# Designing a minibinder against a Halomonas universal stress protein

The edge of a β-strand offers backbone hydrogen bonds, but water can satisfy these too, so a binder must also suit the surrounding side chains. On this target, a universal stress protein from Halomonas, such a strand lies among helices and loops that mix hydrophobic and charged groups. Our binder has 67 residues with which to meet both kinds of chemistry.

All structures and effects on binding described here are computed rather than measured.

Target sequence: MFNQILIPIDLAHQKHLARLRESARLLVGGGGSITLLYVDSKTVHKEALMTQLGESQFAEHEREAQAQLQRLSSSLQLENVTMNVVIREGTAHDQILEHADEIGADAILMMASRPGLADYFIGSTAERVVRHAGCSVFVIR

Starting binder sequence: MKFEKFLKLASKILEEAANNGKTRPNAFIIDDDHVTEIYKYENAFLFVVRDADGKVESVSIEYYEDD

The predicted pose of the binder on its target:
Amino acid sequence: MFNQILIPIDLAHQKHLARLRESARLLVGGGGSITLLYVDSKTVHKEALMTQLGESQFAEHEREAQAQLQRLSSSLQLENVTMNVVIREGTAHDQILEHADEIGADAILMMASRPGLADYFIGSTAERVVRHAGCSVFVIR
Amino acid sequence: MKFEKFLKLASKILEEAANNGKTRPNAFIIDDDHVTEIYKYENAFLFVVRDADGKVESVSIEYYEDD
Repeated sequence: MFNQILIPIDLAHQKHLARLRESARLLVGGGGSITLLYVDSKTVHKEALMTQLGESQFAEHEREAQAQLQRLSSSLQLENVTMNVVIREGTAHDQILEHADEIGADAILMMASRPGLADYFIGSTAERVVRHAGCSVFVIR
Repeated sequence: MKFEKFLKLASKILEEAANNGKTRPNAFIIDDDHVTEIYKYENAFLFVVRDADGKVESVSIEYYEDD
């Protein structure tokens, strides 16, 4: 059982939510916390987006991401568990690792990309997290 | 559900490692067919694939370059 679980979320690919919720339920201890983290990698293209869409439409993009993450948080809510939602900007694996350290996460629970290579292929983001994480990492396929 | 069984097996592996002073896996891959333990060494991953009964089906090593 874990006390502080970080769950990186890909808002574009929110499949297998039942499996994610079941995994969180089995891993988190009573009185524990779950943090849903969305890393907006479009920060690399921030200036291009603001040029194409304007500042007000960029702000709408951020509000929509926040709203989606809040809805996911509500759907994953577990009894006696504190839910947190966080949005970061930057490279996914860097932000995941940095935020895990900041909150003192004792586990990271990730969804893997679809296999199309080796049976144990988990995707480049998850691989980099496993290489550098200071806590247990669970990769769900 | 097989997925849930494999996730519980991962938790048991972690508990036994802690109780017996053994090296714990750095990560797990959980799916419907296997649980895979991942151990990190220097510039390599050791993968231990287990079936539903907890029996080791395969062991492999994958080397990687530092970031």

The binder's first strand pairs with the target from Val137 to Arg141. Its helix lies against target Arg19, Ser23 and Leu26, while its sheet faces target Tyr120, Val130 and Arg131. Every change is made in the binder, on the running best, which at first is the starting sequence.

## Ile30Val

Ile30, in the first strand, forms backbone hydrogen bonds with target Val139 and Arg141 and rests against target Ile140. Shortening it to valine has a neutral influence on predicted binding, and the change is not kept. The hydrogen bonds survive, the Ile140 contact goes, and binder Leu7 gains a contact with target Phe138, which may compensate.

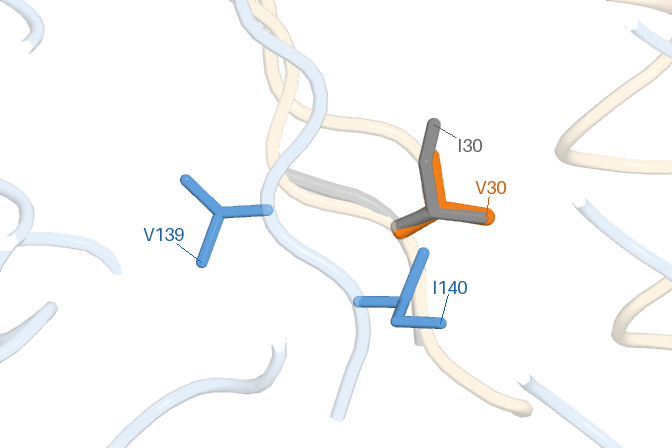
Ile30Val beside target Val139 and Ile140, with the old side chain gray, the new one orange and target residues blue. These views use one predicted model apiece and draw its polar contacts as dashes; the text counts only contacts that most of the models share.

## Phe47Tyr

Phe47, in the third strand, lies against target Tyr120. Phe47Tyr is predicted to preserve affinity, so the running best stays. The new ring meets the same tyrosine, and its hydroxyl seems to add little. Binder Glu62 also comes near the like charge of target Glu127.

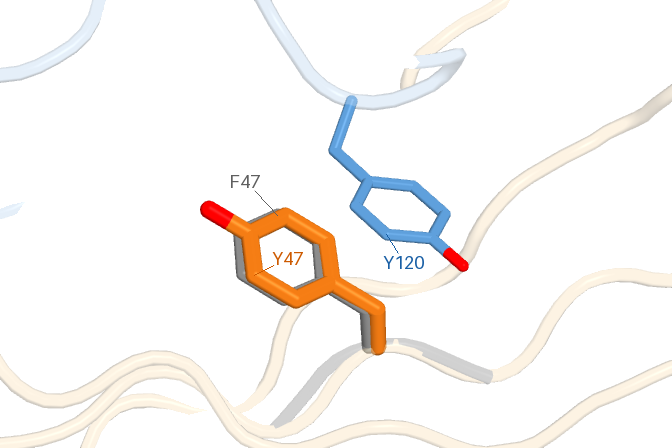
Phe47Tyr with target Tyr120.

## Ala27Tyr + Asp67Tyr

Ala27, in the first strand, contacts target Val130 and Val137. Asp67, the binder's last residue, forms salt bridges with target Arg128 and Arg131 and a hydrogen bond with target His132. Relative to the running best, tyrosine at both positions greatly weakens the modelled association, and the pair is dropped.

The binder can no longer be placed reliably on the target. Crowding at position 27 and lost charge pairing at position 67 are both plausible causes, which this design cannot separate.

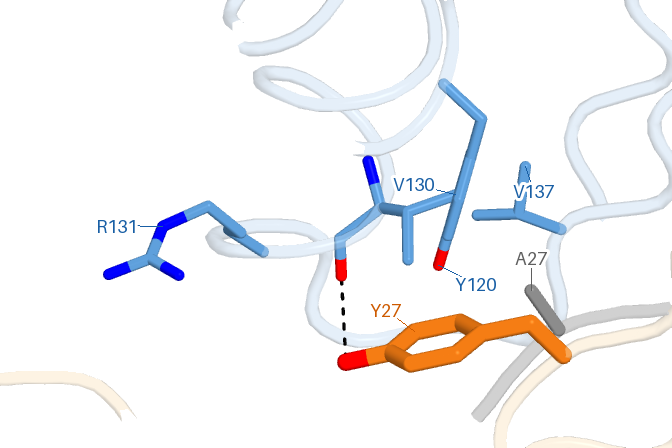
Ala27Tyr among target Tyr120, Val130, Arg131 and Val137.

## Asn26Ile

Asn26, in the first strand, pairs through its backbone with target Val137. I read Asn26Ile as a predicted loss for binding, and it is not kept. Isoleucine retains the pairing and reaches target Val130, and binder Phe3 gains target Glu22 and Ser23, but binder Phe47 leaves target Tyr120. The binder may sit differently, though the contacts do not clearly explain the loss.

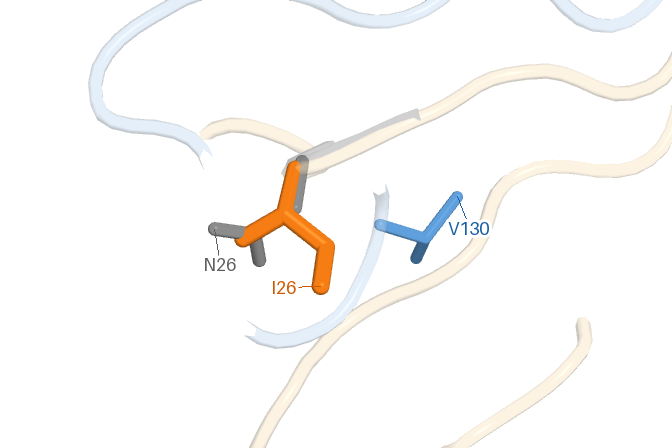
Asn26Ile near target Val130.

## Leu7Phe

Leu7, in the binder's helix, contacts target Ser23 and Leu26. Phenylalanine in this part of the interface is predicted to favor binding, and this design becomes the running best.

The ring keeps both contacts and extends to target Leu27 and Ile140, while binder Phe3 gains target Glu22 and Ser23. The larger side chain probably fills hydrophobic space between the target's helix and strand, shielding more nonpolar surface from water.

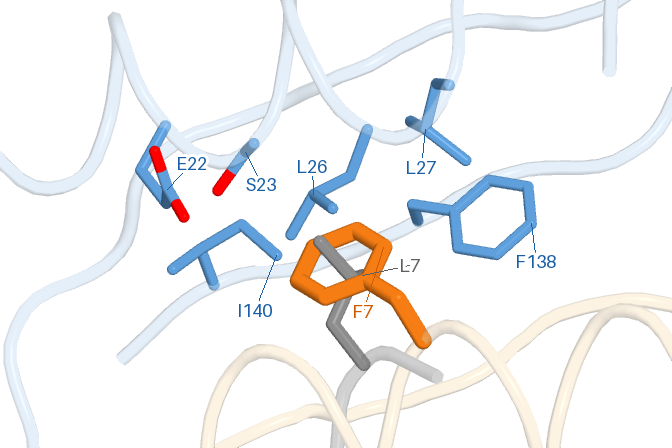
Leu7Phe with target Glu22, Ser23, Leu26, Leu27, Phe138 and Ile140.

## Arg24Tyr + Ile29Ala

Arg24, in a loop, hydrogen-bonds to target Ser136, and Ile29, in the first strand, contacts target Ile122 and Arg141. Together, Arg24Tyr + Ile29Ala is predicted to reduce affinity sharply, and neither change is kept.

Tyr24 finds no lasting partner, and Ala29 only grazes the target. Binder Ile30 loses target Ile140, although binder Ile38 and Glu62 gain target Ile122 and Tyr120, respectively. The missing hydrogen bond, the thinner packing or both could be responsible.

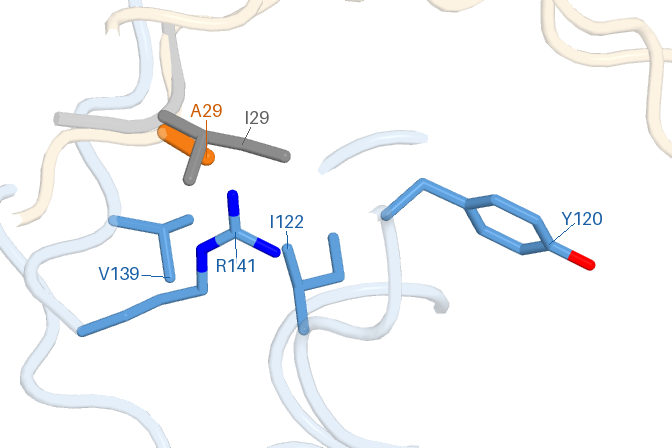
Ile29Ala with target Tyr120, Ile122, Val139 and Arg141.

## Val49Thr

Val49, in the third strand, only brushes target Tyr120. Val49Thr leaves the computed association about the same and is not adopted. Threonine makes equally slight contact, while binder Ser58 and Ser60 now engage that tyrosine. A position this peripheral probably tolerates a hydroxyl in place of a methyl group.

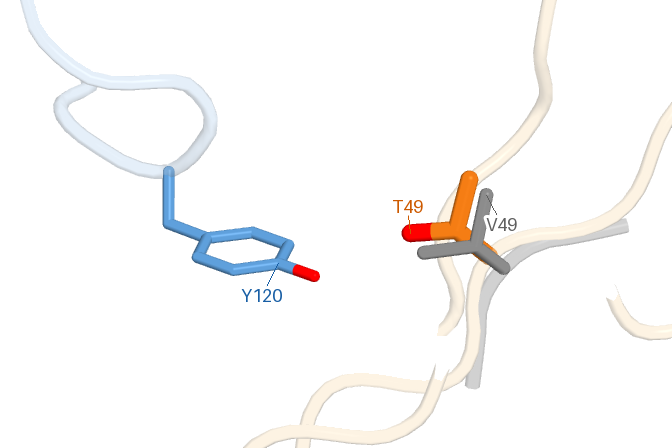
Val49Thr near target Tyr120.

## Glu4His + Ile38Phe

Glu4, in the helix, leans on target Leu26 and sits near the like charge of target Glu22. Ile38, in the second strand, makes faint contact with target Val130. Glu4His + Ile38Phe amounts to a large predicted loss for binding, and the running best stands.

His4 hardly reaches its target neighbors, whereas Phe38 meets target Phe121 and Val130. Binder Asp31 loses its salt bridge to target Arg141, and binder Phe45 loses target Glu127 and Val130. The new phenyl ring may displace existing contacts, but either change could carry the cost.

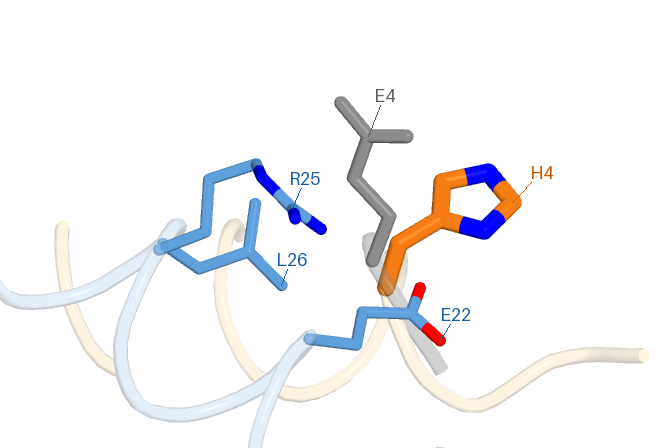
Glu4His with target Glu22, Arg25 and Leu26.

## Phe7Asn

Phe7, in the helix, spans target Ser23, Leu26, Leu27 and Ile140. Asparagine here strongly disfavors predicted binding, so phenylalanine stays. Asn7 hydrogen-bonds to Ser23 and still touches Leu26, but gives up Leu27 and Ile140, the same target residues that leucine failed to reach. A small polar amide appears to be a poor substitute for hydrophobic bulk.

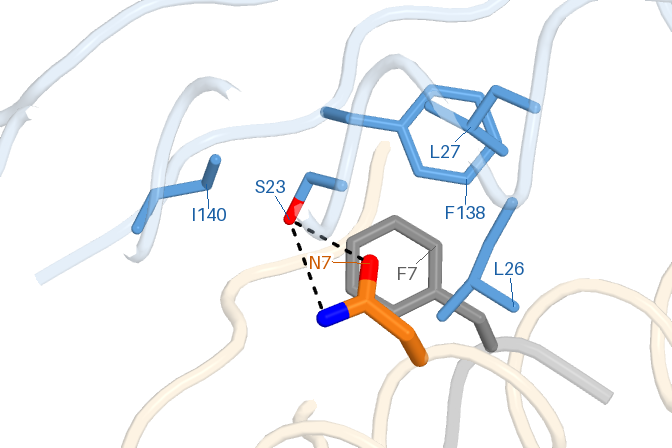
Phe7Asn with target Ser23, Leu26, Leu27, Phe138 and Ile140.

## Leu14Thr + Phe28Trp

Leu14, in the helix, lightly contacts target Phe2, Ser136 and Phe138. Phe28, in the first strand, pairs with the backbone of target Val137 and Val139 and lies against target Phe138. Leu14Thr + Phe28Trp is predicted to reduce affinity greatly and is discarded.

Thr14 has no consistent target contact, while Trp28 keeps those of phenylalanine. Threonine suits helices poorly and tryptophan needs more room, but the contacts do not settle the cause.

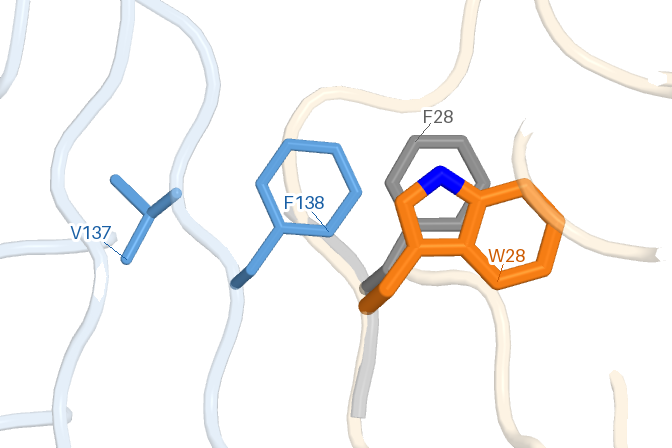
Phe28Trp beside target Val137 and Phe138.

## Ile30Val with Phe7 present

Ile30 still pairs with target Val139 and Arg141 and contacts target Ile140. Relative to the running best, which now carries Phe7, Ile30Val greatly weakens the predicted association and is not kept.

Valine retains all these contacts. Binder Phe7 gains target Phe138 and binder Phe3 loses target Ser23, which hardly explains so large an effect. Since binder Phe7 and Ile30 both touch target Ile140, their packing may be coupled. A change that is neutral in one sequence need not be neutral in another.

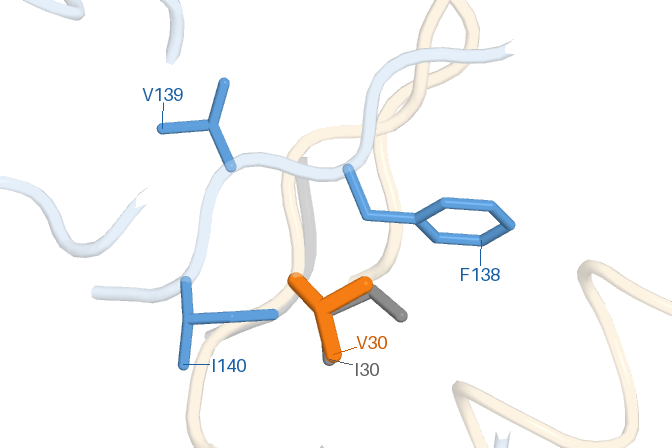
Ile30Val with target Phe138, Val139 and Ile140.

## Ile30Leu

Ile30Leu keeps the size of the side chain against target Ile140 but moves its branch point. As I see it, this is a large predicted loss for binding, and isoleucine stays. The backbone pairing and the Ile140 contact persist, so the contacts offer no explanation. Taken with valine, the result suggests that both size and shape matter here once Phe7 is present.

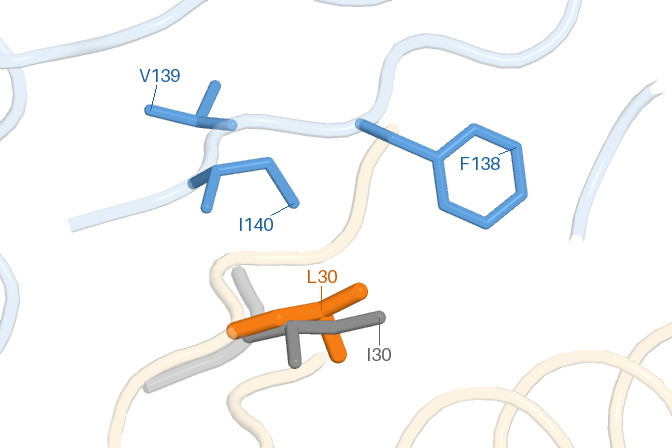
Ile30Leu with target Phe138, Val139 and Ile140.

## Phe47Tyr with Phe7 present

In the running best, third-strand Phe47 has no persistent contact with the target. Phe47Tyr again has a neutral influence on predicted binding and is not carried forward. Tyrosine does reach target Tyr120, so an added contact need not bring a benefit.

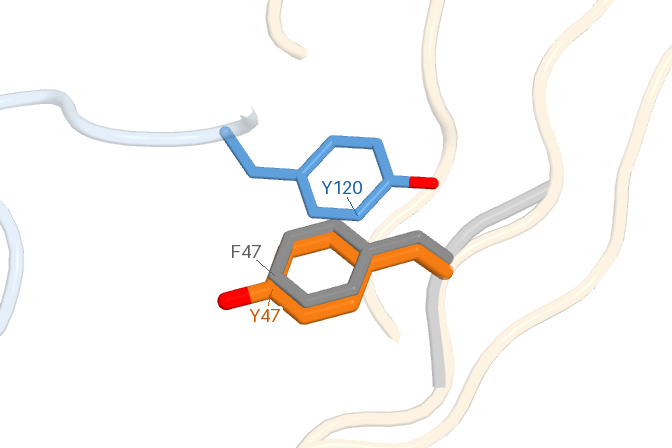
Phe47Tyr beside target Tyr120.

## Ala27Leu

Ala27 sets its methyl group against target Val130 and Val137. Compared with the running best, Ala27Leu is predicted to reduce affinity severely, and alanine is retained. No dependable bound arrangement emerges, as with the design containing Tyr27. A large side chain here probably holds the paired strands apart.

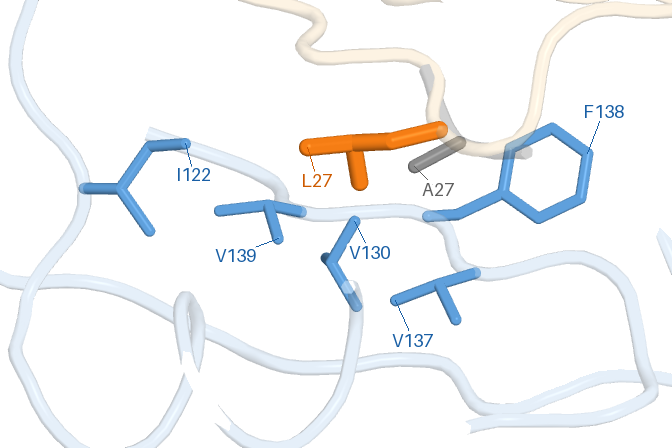
Ala27Leu among target Ile122, Val130, Val137, Phe138 and Val139.

## Met1His + Tyr64Phe

Met1, at the binder's amino terminus, has no stable target contact, and Tyr64, in its tail, lies against target Arg131. Met1His + Tyr64Phe strengthens the modelled association, and this design becomes the running best.

His1 likewise finds no steady partner, Phe64 keeps the arginine contact, and binder Ile29 and Glu62 gain contacts with target Tyr120. Removing the hydroxyl may let the sheet settle differently, but neither change is tested alone, so the credit belongs to the pair.

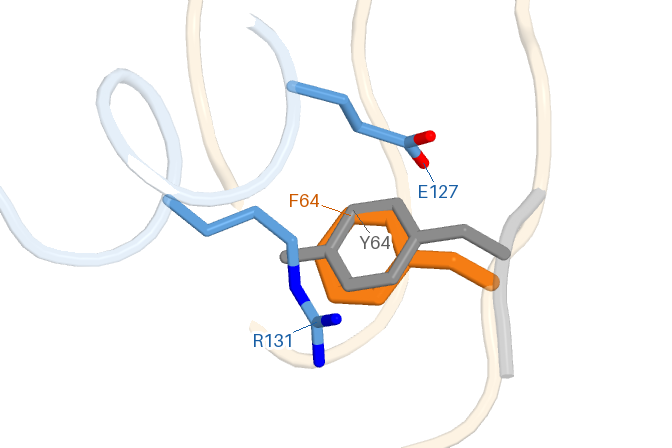
Tyr64Phe with target Glu127 and Arg131.

## Glu62Pro

Glu62, in the fourth strand, rests against target Tyr120. I count Glu62Pro as a predicted loss for binding, and it is not kept.

Proline preserves that contact, and binder Lys40 gains a hydrogen bond to the backbone of target Arg131. However, binder Ile29, Phe45 and Phe64 lose target Tyr120, Glu127 and Arg131, respectively. Proline restricts the backbone and lacks an amide hydrogen, so it probably distorts the sheet.

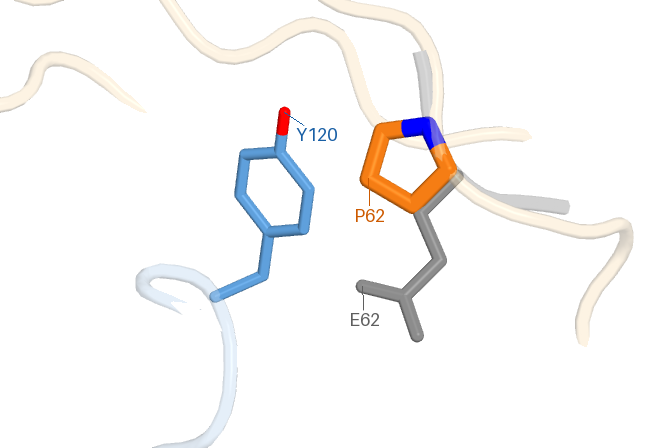
Glu62Pro beside target Tyr120.

## The resulting binder

The best design overall carries Met1His + Leu7Phe + Tyr64Phe. It is predicted to bind better than the start, and its interface is modelled with confidence.

Final binder sequence: HKFEKFFKLASKILEEAANNGKTRPNAFIIDDDHVTEIYKYENAFLFVVRDADGKVESVSIEYFEDD

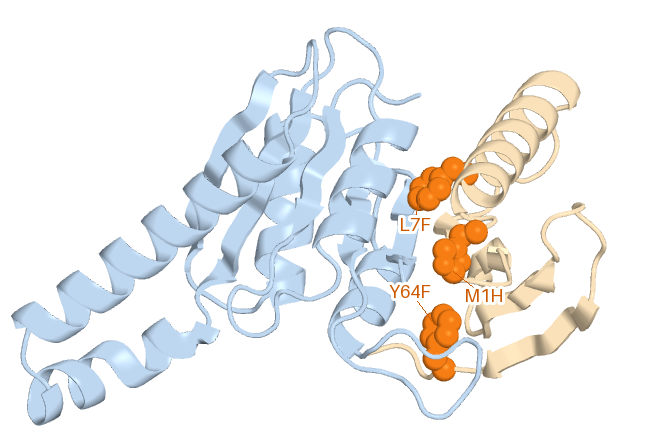
The final complex, with the target pale blue, the binder pale orange and side chains that differ from the start as orange spheres.

## What this target wants from a binder

The predictions favor a strand whose residues 26, 28 and 30 pair with the backbone of target Val137, Val139 and Arg141. Along it, they prefer asparagine to isoleucine at 26, a small alanine at 27 and, alongside Phe7, isoleucine at 30. In the binder's helix they favor a large hydrophobic ring at 7, reaching target Leu27 and Ile140.

Around this core, the best design keeps binder Phe28, Ile29 and Phe45 for packing, Arg24 for a hydrogen bond, and Asp31 and Asp32 for salt bridges to target Arg141 and Arg19, although none is tested alone. Binder Phe64, against target Arg131, is favored together with His1. Binder positions 47 and 49 tolerate a hydroxyl without benefit.

The predictions argue against bulk at binder position 27, a small polar residue at 7, proline at 62, and even valine or leucine at 30 once Phe7 is in place.